Mutations in an antibody Fv modelled against an Actinopolyspora mRNA interferase

The target is a RelE/StbE mRNA interferase from Actinopolyspora. Its site combines helices rich in acidic residues with neighboring strands that display aromatic and basic side chains.

Target sequence: MARYFIRWVDVAEDAYYKLPPKQQKAVDKRMDQIAENPRDGSSYDKSTDRWTTTADNGTIMIVFALHNETLRITILRLF

Starting Fv: VH: QVQLQESGPGLVKPSQTLSLTCTVSAYSITGGGSWNWIRQHPGKGLEWIGYISSSGSTNYNPSLKSRVTISRDTSKNQFSLKLSSVTAADTAVYYCARGVLNIFIDSWGQGTTLTVSS VL: DIQMTQSPSSLSASVGDRVTITCRASQNIYNSLAWYQQKPGKVPKPLIYSSKRLASGVPSRFSGSGSGTDFTLTISSLQPEDVATYFCHQYDSPVSTFGAGTKLELK

In silico complex, binder last:
Amino acid sequence: MARYFIRWVDVAEDAYYKLPPKQQKAVDKRMDQIAENPRDGSSYDKSTDRWTTTADNGTIMIVFALHNETLRITILRLF
Amino acid sequence: QVQLQESGPGLVKPSQTLSLTCTVSAYSITGGGSWNWIRQHPGKGLEWIGYISSSGSTNYNPSLKSRVTISRDTSKNQFSLKLSSVTAADTAVYYCARGVLNIFIDSWGQGTTLTVSS
Amino acid sequence: DIQMTQSPSSLSASVGDRVTITCRASQNIYNSLAWYQQKPGKVPKPLIYSSKRLASGVPSRFSGSGSGTDFTLTISSLQPEDVATYFCHQYDSPVSTFGAGTKLELK
């Protein structure tokens, strides 16, 4: 199976580092999961061409772009 | 917080397989991130060997890929490096390390010296 | 592979000097660049990640800048404890690569 490589934009990365350690660990685990299967447990918005997933039992929302041709995921927002 | 400790032989003969183990404390290797092997040749810089992810996926330096296997034992919270067909060129200090945001390294082990000598 | 060209390979500077070390990537790596400090006989430790973010416990005299292909580590006022080798590291690719290192010594 092809694994996607994750890139973080600055604002998303900044938000990650402001999270408490428990929530950082939850995000770490979700990032590893979407790298293997980005569509599983994720919602697609056709109007923006963006994907949304969650971590920490839904308390953290993660918005990403999926680049199938280059096998990349760009993390755009984390809130 | 995360602590990593390498273990393995200090000396290996040419053509043999090097086997190193990293024991991780205070963090589960299935909890996220990447679990890396990096080496430093005498008087030289750092060379990334590869990683195993928290989900078990591996990725290797293409220059070493044919000789490298990284594996894990989740019940012992350990991950391991095997490097086959070693030569004197493989003499180095070997580090295990934790990566976050894929492969930014935030924690390094203490390093273990491997010498390849007949 | 993304090649990282680090310069200079070595330098000597005096306490209080402003020190600048550079790293150039062979392609756009955005902000996915880290700097590590390795003091003599010690393991590397993180200094800077994401081009400009200070790692925990790093003194404010250290700063990082740049994006794309050209990156700079600056020590605003060199201290004796900053004698070390400094490495840059790109992590924008599944294949991670390091610069060759810059050995910093006191005059």
């Amino acid at each position: 199976m092809a694994r996607y490589f994750i890139r973080w934009v600055d604002v998303a990365e900044d938000a990650y580092y402001k999270l408490p350690p428990k929530q950082q660990k939850a995000v770490d685990k979700r990032m590893d999961q979407i790298a293997e299967n980005p569509r599983d447990g994720s919602s697609y918005d056709k109007s923006t061409d963006r994907w949304t997933t969650t971590a920490d039992n839904g308390t953290i929302m993660i918005v990403f772009a999926l680049h199938n041709e280059t096998l990349r995921i760009t993390i755009l927002r984390l809130f | 917080q995360v602590q990593l400790q390498e273990s393995g032989p200090g000396l290996v003969k040419p053509s043999q397989t090097l086997s190193l183990t990293c024991t991780v404390s205070a963090y589960s290797i299935t909890g996220g991130g990447s679990w890396n092997w990096i080496r430093q040749h005498p008087g030289k810089g750092l060379e990334w060997i590869g990683y195993i992810s928290s989900s078990g996926s591996t990725n290797y330096n293409p220059s070493l890929k044919s000789r490298v296997t990284i594996s894990r034992d989740t019940s012992k919270n350990q991950f391991s490096l095997k490097l086959s067909s070693v030569t004197a060129a493989d003499t180095a200090v070997y580090y295990c390390a934790r990566g976050v945001l894929n492969i930014f390294i935030d924690s390094w082990g203490q390093g273990t010296t491997l010498t390849v000598s007949s | 592979d993304i090649q990282m060209t680090q310069s200079p390979s070595s330098l000597s500077a005096s306490v209080g000097d402003r020190v600048t070390i550079t790293c150039r990537a062979s392609q756009n790596i955005y902000n996915s660049l880290a700097w590590y400090q390795q003091k003599p006989g010690k393991v590397p430790k993180p200094l800077i990640y994401s081009s400009k973010r200070l790692a925990s416990g790093v003194p404010s005299r250290f700063s990082g800048s740049g994006s794309g292909t050209d990156f700079t580590l600056t020590i605003s006022s060199l201290q004796p404890e900053d004698v070390a080798t400094y490495f840059c590291h790109q992590y924008d690719s599944p294949v991670s690569t390091f610069g060759a290192g810059t050995k910093l010594e006191l005059k």

Binder residues always carry the prefix VH or VL, and unprefixed residues belong to the target. Numbering is sequential along each chain and follows no antibody scheme. Structures and outcomes are computed rather than measured, with each effect judged by comparing predicted interfaces.

At the start, the serines of CDR-H2 hydrogen-bond to D32 and E36, while CDR-H1 reaches K25 and K29. In CDR-H3, VH L101 lies among W8, E13, Y16 and Y17. CDR-L2 faces the acidic patch of D10, E13 and D14, and VL D92 in CDR-L3 pairs with R7.

Design 1. VL R53H replaces a CDR-L2 arginine that forms salt bridges with E13 and D14. The design ranks better and becomes the running best. The histidine hydrogen-bonds to D10 and rests against D10 and D14. Nearby, VL Y91 gains a hydrogen bond to E13, VL Y49 meets E13 and VH F104 meets Y17, although VL N31 loses its bond to D10. A closer fit may outweigh the lost charge pairing.

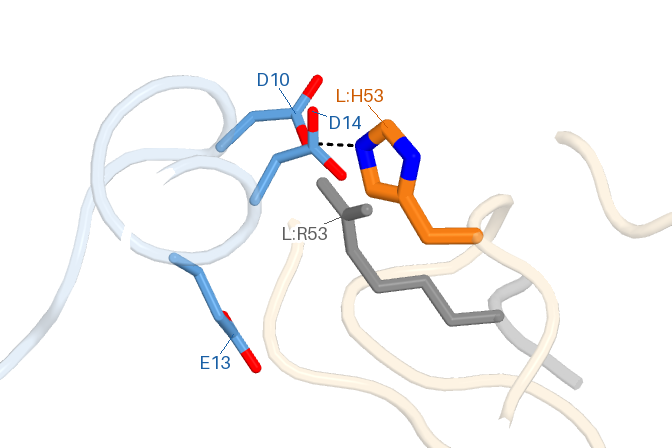
VL R53H beside D10, E13 and D14, with the old side chain gray, the new one orange and target residues blue. Dashes in these pictures mark polar contacts in a single prediction; the text follows the consensus of the predictions, so the two can differ.

Design 2. VH S34Y enlarges a CDR-H1 serine that has no consistent contact with the target. Predicted binding is essentially unchanged, and the mutation is not kept. The tyrosine reaches far enough to hydrogen-bond to R3, but that bond alone appears to add little.

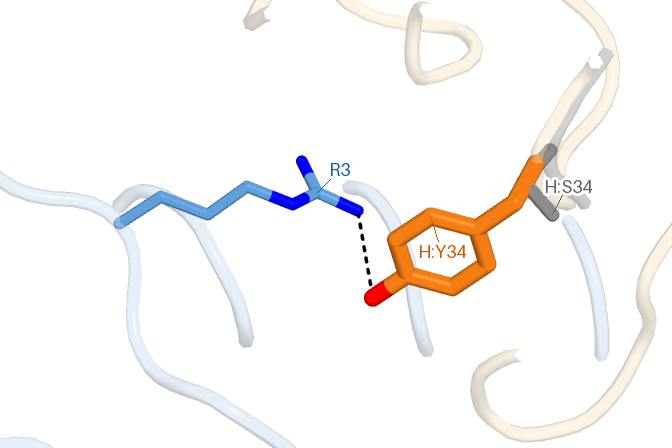
VH S34Y and target R3.

Design 3. VL H53R restores the arginine in place of the histidine contacting D10 and D14, and VL S93T alters a CDR-L3 serine that grazes F5 and R72. The pair comes out behind in the prediction. The arginine bonds to the D10 backbone and pairs with D14, while the threonine stays peripheral. VL Y91 loses its hydrogen bond to E13, which may contribute, though neither mutation is isolated here.

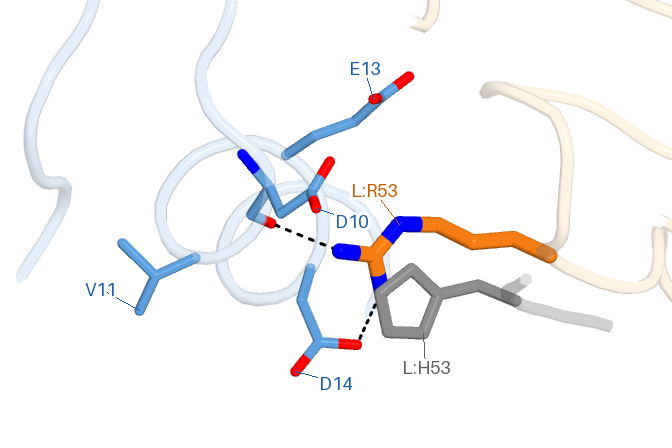
VL H53R near D10, E13 and D14.

Design 4. VH N102D changes a CDR-H3 residue lying against R7, and VL S32I changes a CDR-L1 residue without a stable contact. VL Y49F removes the hydroxyl of a framework tyrosine that touches E13 and Y17 and hydrogen-bonds to D14. The design ranks far worse. It cannot be placed reliably on the target, so its contacts are unknown. Added negative charge near an acidic surface and the missing hydroxyl are both possible causes.

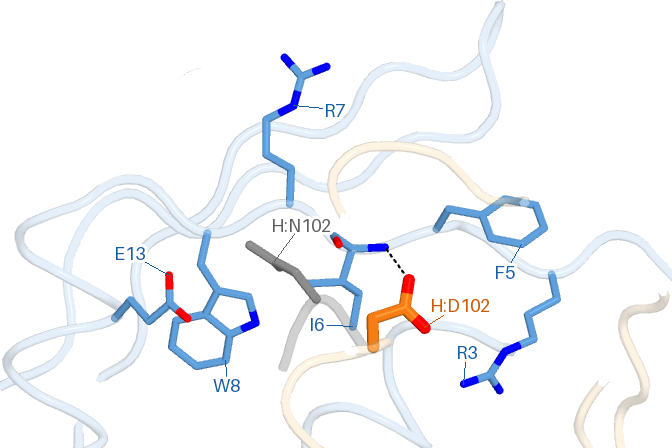
VH N102D with surrounding target residues, including F5, R7, W8 and E13.

Design 5. In CDR-H3, VH V100L lengthens a valine that skims Y16, Y17 and D28, and VH L101M replaces the leucine among W8, E13, Y16 and Y17. VL S50Q replaces a CDR-L2 serine that bonds to D10 and touches E13. Predicted binding is reduced. The Fv shifts, leaving the methionine on M31, the new leucine without a regular partner and the glutamine against E13 only. VH Y27 also leaves K25 and D28. New hydrogen bonds to D32 and E36 apparently fail to offset the lost aromatic packing.

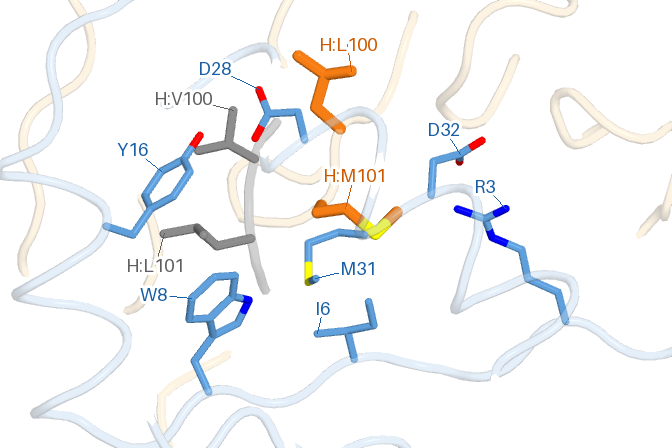
VH L101M and VH V100L, with target residues including W8, Y16, D28 and M31.

Design 6. VH V100L alone replaces the valine at the edge of Y16, Y17 and D28. The mutation is computed to be unfavorable. The leucine gains no real packing, while VH S55 loses its hydrogen bonds to D32 and VH R98 its salt bridge to D28. Within this loop sequence, the extra bulk may disturb neighboring contacts.

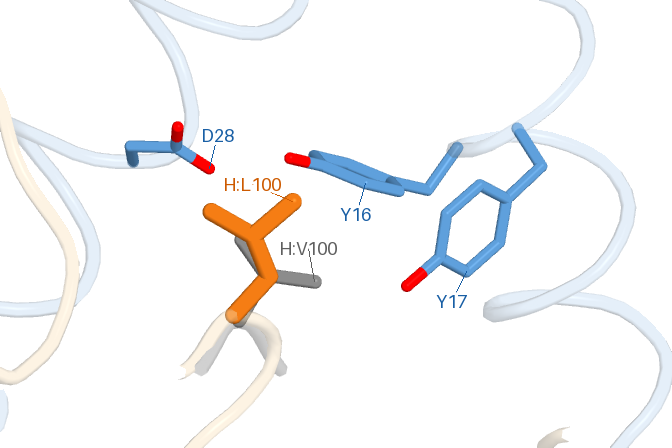
VH V100L beside Y16, Y17 and D28.

Design 7. VL N31R changes a CDR-L1 residue resting on D10. It comes with VL Y49W, at the tyrosine contacting E13, D14 and Y17, and VL S50M, at the serine bonded to D10. The design is predicted to bind far worse. The arginine pairs with D10, the tryptophan meets Y16 and Y17, and the methionine meets W8 and E13. However, the old hydrogen bonds disappear, as does the salt bridge from VL K52 to D10. Together, the larger side chains may crowd this helix.

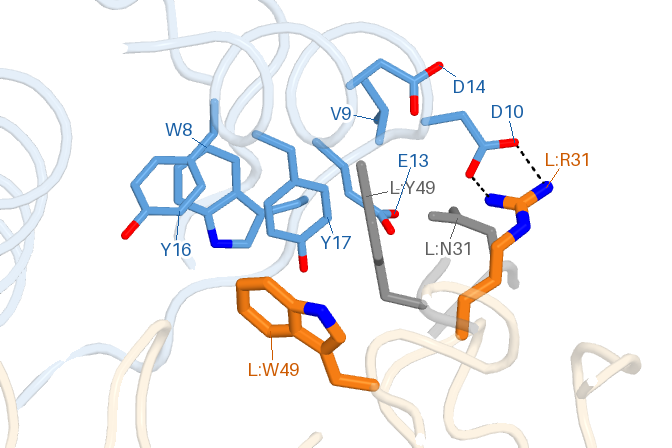
VL Y49W and VL N31R, with target residues including D10, E13, Y16 and Y17.

Design 8. VL S50N puts an amide in place of the serine that hydrogen-bonds to D10 and touches E13. It ranks worse. The asparagine keeps the same interactions, so the contacts do not explain the result, though a smaller side chain may simply fit more easily.

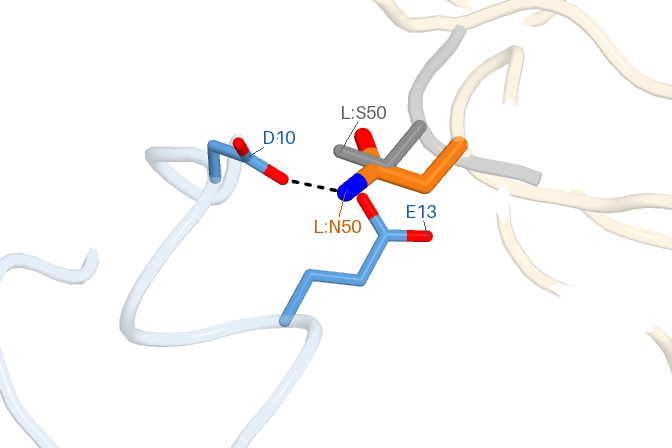
VL S50N with D10 and E13.

Design 9. VH Y27Q removes a CDR-H1 ring that lies on K25 and bonds to D28, while VL S32K adds charge at a position with no lasting contact. The design comes out about level in the prediction and is not carried forward. The lysine bonds to the W8 backbone and pairs with E13, but the glutamine only brushes K25, and VL K52 loses its salt bridge to D10. Gains and losses plausibly cancel.

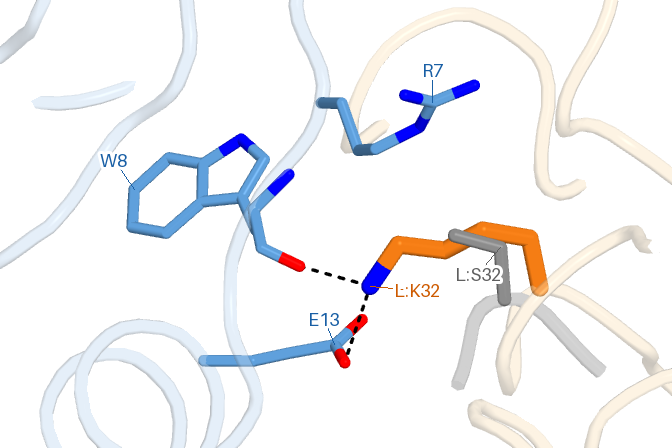
VL S32K near R7, W8 and E13.

Design 10. VH G32E and VH G33T add side chains to CDR-H1 glycines that lightly touch D28, the former also K29. VL Y91D replaces a CDR-L3 tyrosine that packs against and bonds to E13. Predicted binding is greatly reduced, and no dependable arrangement of the complex emerges. Carboxylates near D28 and E13 could be repelled, and the loop may need the flexibility of glycine.

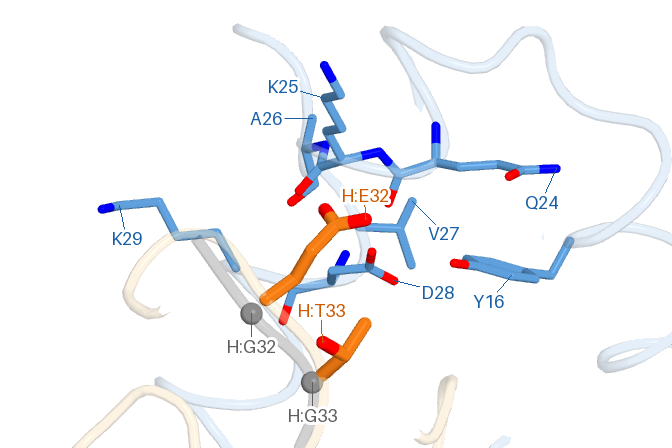
VH G32E and VH G33T, with the variant laid onto the earlier design's pose near K25, D28 and K29.

Design 11. VH Y27H alters the tyrosine on K25 and D28, VL H53N the histidine on D10 and D14, and VL S93V the serine bordering F5 and R72. The combination is computed to be unfavorable. VH H27 keeps the K25 packing without the D28 bond, VL N53 scarcely reaches D14, and VL V93 remains marginal. The lost hydrogen bonds to D10 and D28 are a likely cost.

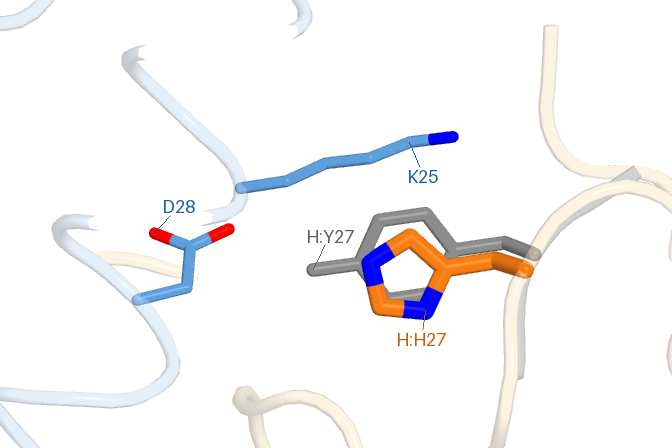
VH Y27H beside K25 and D28.

Design 12. VH T30N exchanges a CDR-H1 threonine that has only glancing contact with K29. The design ranks about the same, and the running best stands. The asparagine is equally peripheral, suggesting that neither side chain contributes much.

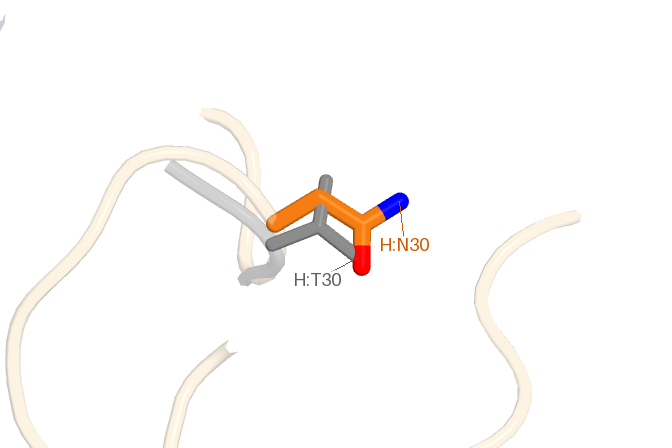
VH T30N, with no target residue close enough to be drawn.

Design 13. VH S34Y again replaces the unengaged CDR-H1 serine, now with VH S54G, which removes a CDR-H2 side chain bonded to D32. Predicted binding is improved, and both mutations enter the running best. The tyrosine lies against R3 and hydrogen-bonds to it. VH S53 also gains a bond to R3, while VH R98 loses its pairing with D28. Because the tyrosine alone is neutral, the glycine appears to make the difference, perhaps by letting the loops settle around R3. Its effect without the tyrosine is untested.

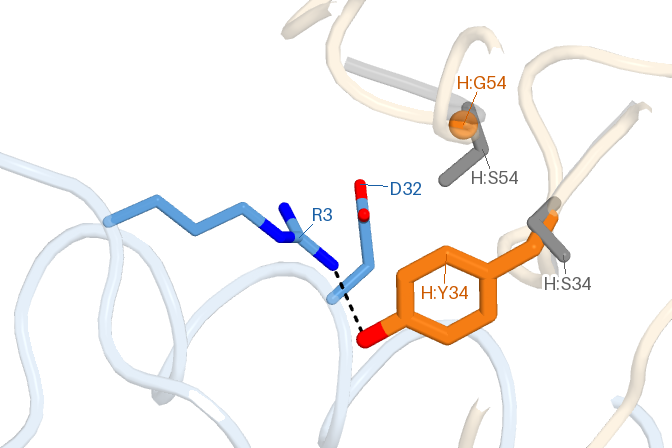
VH S34Y and VH S54G with R3 and D32.

Design 14. In CDR-H1, VH Y27K replaces the ring on K25 and D28, VH T30D changes a residue whose backbone bonds to K29, and VH G32S changes a glycine skirting D28, K29 and D32. The design falls far behind in the prediction. The lysine sits near the similarly charged K25, the aspartate has no consistent partner, and the serine stays marginal. The backbone bond between VH G31 and K29 also breaks. Repulsion and an altered loop shape may both contribute.

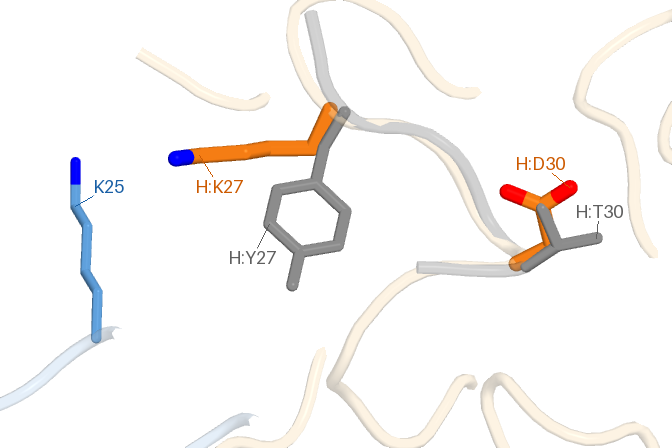
VH Y27K and VH T30D near K25, with the old binder laid onto the new pose.

Design 15. VH V100L replaces the valine now resting on Y17, and VH I103G removes a CDR-H3 side chain with no stable target contact. VL H53R replaces the histidine that bonds to D10 and touches D14. The design is predicted to bind better and becomes the running best. VH L100 packs against W8 and Y17, while VH L101 moves from W8, E13 and Y16 toward I6 and D28. The arginine forms salt bridges with D10, E13 and D14. The leucine and arginine both occur in earlier designs that rank worse, so the glycine may let the loop repack to suit them, although no design isolates it.

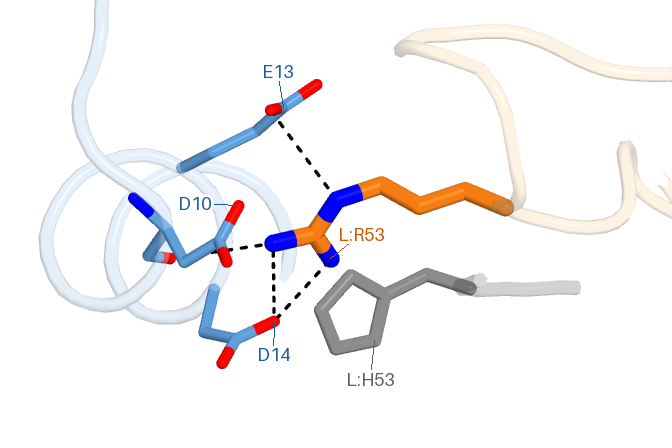
VL H53R with D10, E13 and D14.

Design 16. VH S57I makes a CDR-H2 position nonpolar, replacing a serine that hydrogen-bonds to E36. The mutation is computed to be strongly unfavorable. The isoleucine lies against R3, the Fv shifts, and VH Y27 loses its hold on K25 and D28. The small hydroxyl side chain probably helps set the orientation of the whole binder.

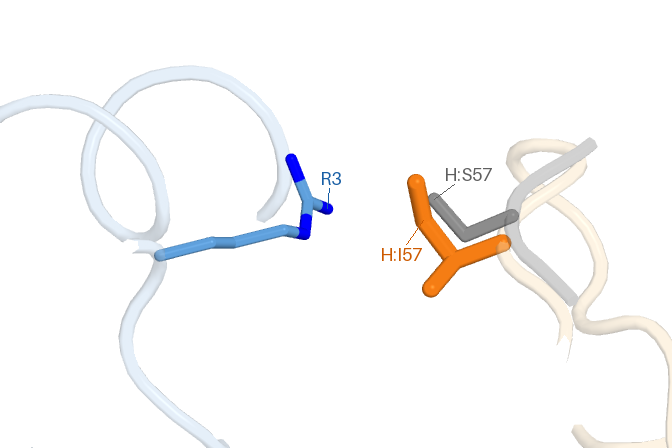
VH S57I near R3, with the old binder laid onto the new pose.

Design 17. VH Y34D replaces the tyrosine on R3 and F5, and VL D92E lengthens the aspartate paired with R7 and R72. The design ranks far worse. The glutamate preserves those salt bridges and VH D34 pairs with R3, but the ring's packing is gone and VH L100 loses W8. Charge pairing may be a poor substitute for aromatic packing here, though a cost from the glutamate cannot be excluded.

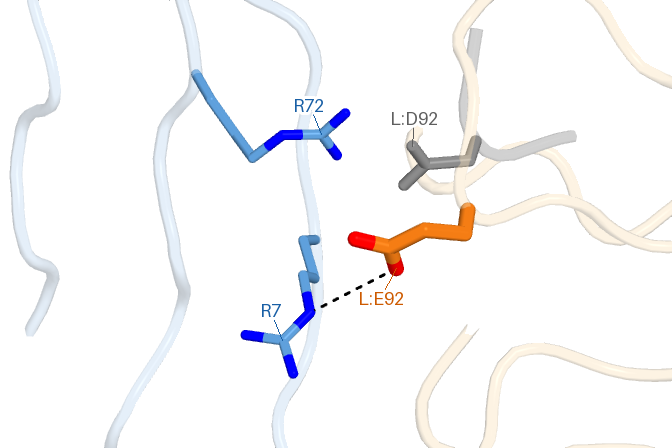
VL D92E with R7 and R72.

Design 18. VH Y34W enlarges the ring on R3 and F5, VH Y51V shrinks a CDR-H2 residue that grazes F5, and VL Y49R replaces the tyrosine on Y17. Predicted binding is sharply reduced. The tryptophan keeps only the packing on R3, the valine has no regular contact, and the arginine touches Y17 and pairs with E13. VH L100 loses both W8 and Y17, so weakened central packing is a plausible cause, but it cannot be assigned to one mutation.

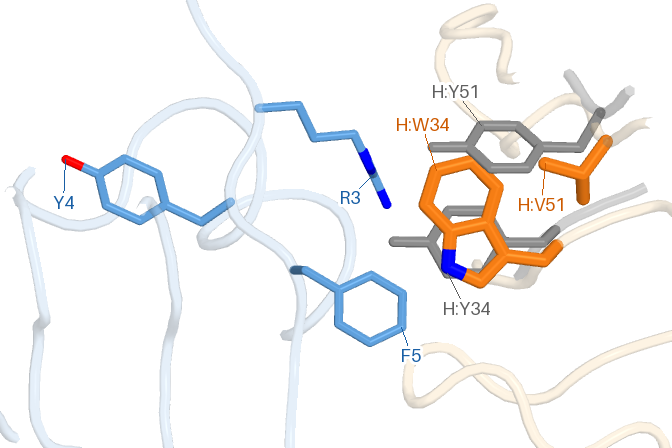
VH Y34W and VH Y51V near R3, Y4 and F5.

The overall best is design 15, which ranks far better than the start and has a confidently predicted interface. It carries VH S34Y, VH S54G, VH V100L and VH I103G, with VL back at its starting sequence.

Final Fv: VH: QVQLQESGPGLVKPSQTLSLTCTVSAYSITGGGYWNWIRQHPGKGLEWIGYISGSGSTNYNPSLKSRVTISRDTSKNQFSLKLSSVTAADTAVYYCARGLLNGFIDSWGQGTTLTVSS VL: DIQMTQSPSSLSASVGDRVTITCRASQNIYNSLAWYQQKPGKVPKPLIYSSKRLASGVPSRFSGSGSGTDFTLTISSLQPEDVATYFCHQYDSPVSTFGAGTKLELK

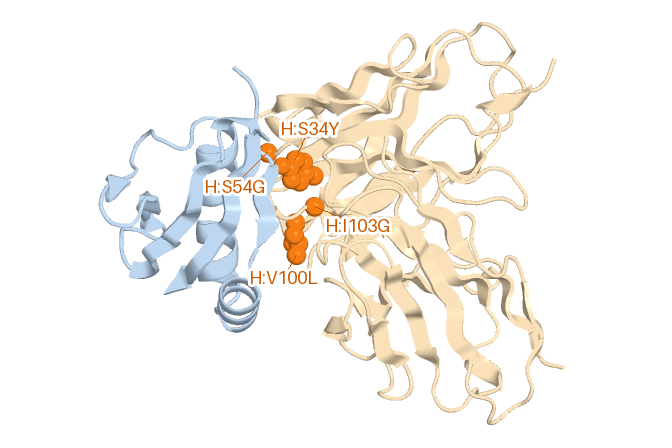
The final complex, with the target pale blue, the binder pale orange and side chains that differ from the start as orange spheres.

The predictions favor a hydrophobic center with polar contacts around it. In the center, VH L100 covers W8 and Y17, VH L101 reaches I6 and M31, and VL Y49 lies on Y17. Tyrosines suit VH 27, against K25 and D28, and VH 34, against R3 and F5. The larger residues at VH 34 and VH 100 come out ahead only in designs that also introduce glycine, at VH 54 and VH 103 respectively.

Around this center, the predictions favor small hydroxyl side chains facing the acids: VH S55 and VH S57 at the D32 and E36 patch, and VL S50 at E13. VL D92 supplies negative charge for R7 and R72. VL 53 suits a hydrogen-bond donor that reaches D10, with histidine preferred in the starting context and arginine present in the best design.

The changes to avoid on this evidence are a bulky nonpolar residue at VH 57 and a larger side chain at VL 50. Less certainly, because they appear only in combinations, the predictions also disfavor replacing VL Y49 or the CDR-H1 glycines, and placing like charges near K25, D28 or E13. An added salt bridge does not by itself ensure better predicted binding when existing packing is lost.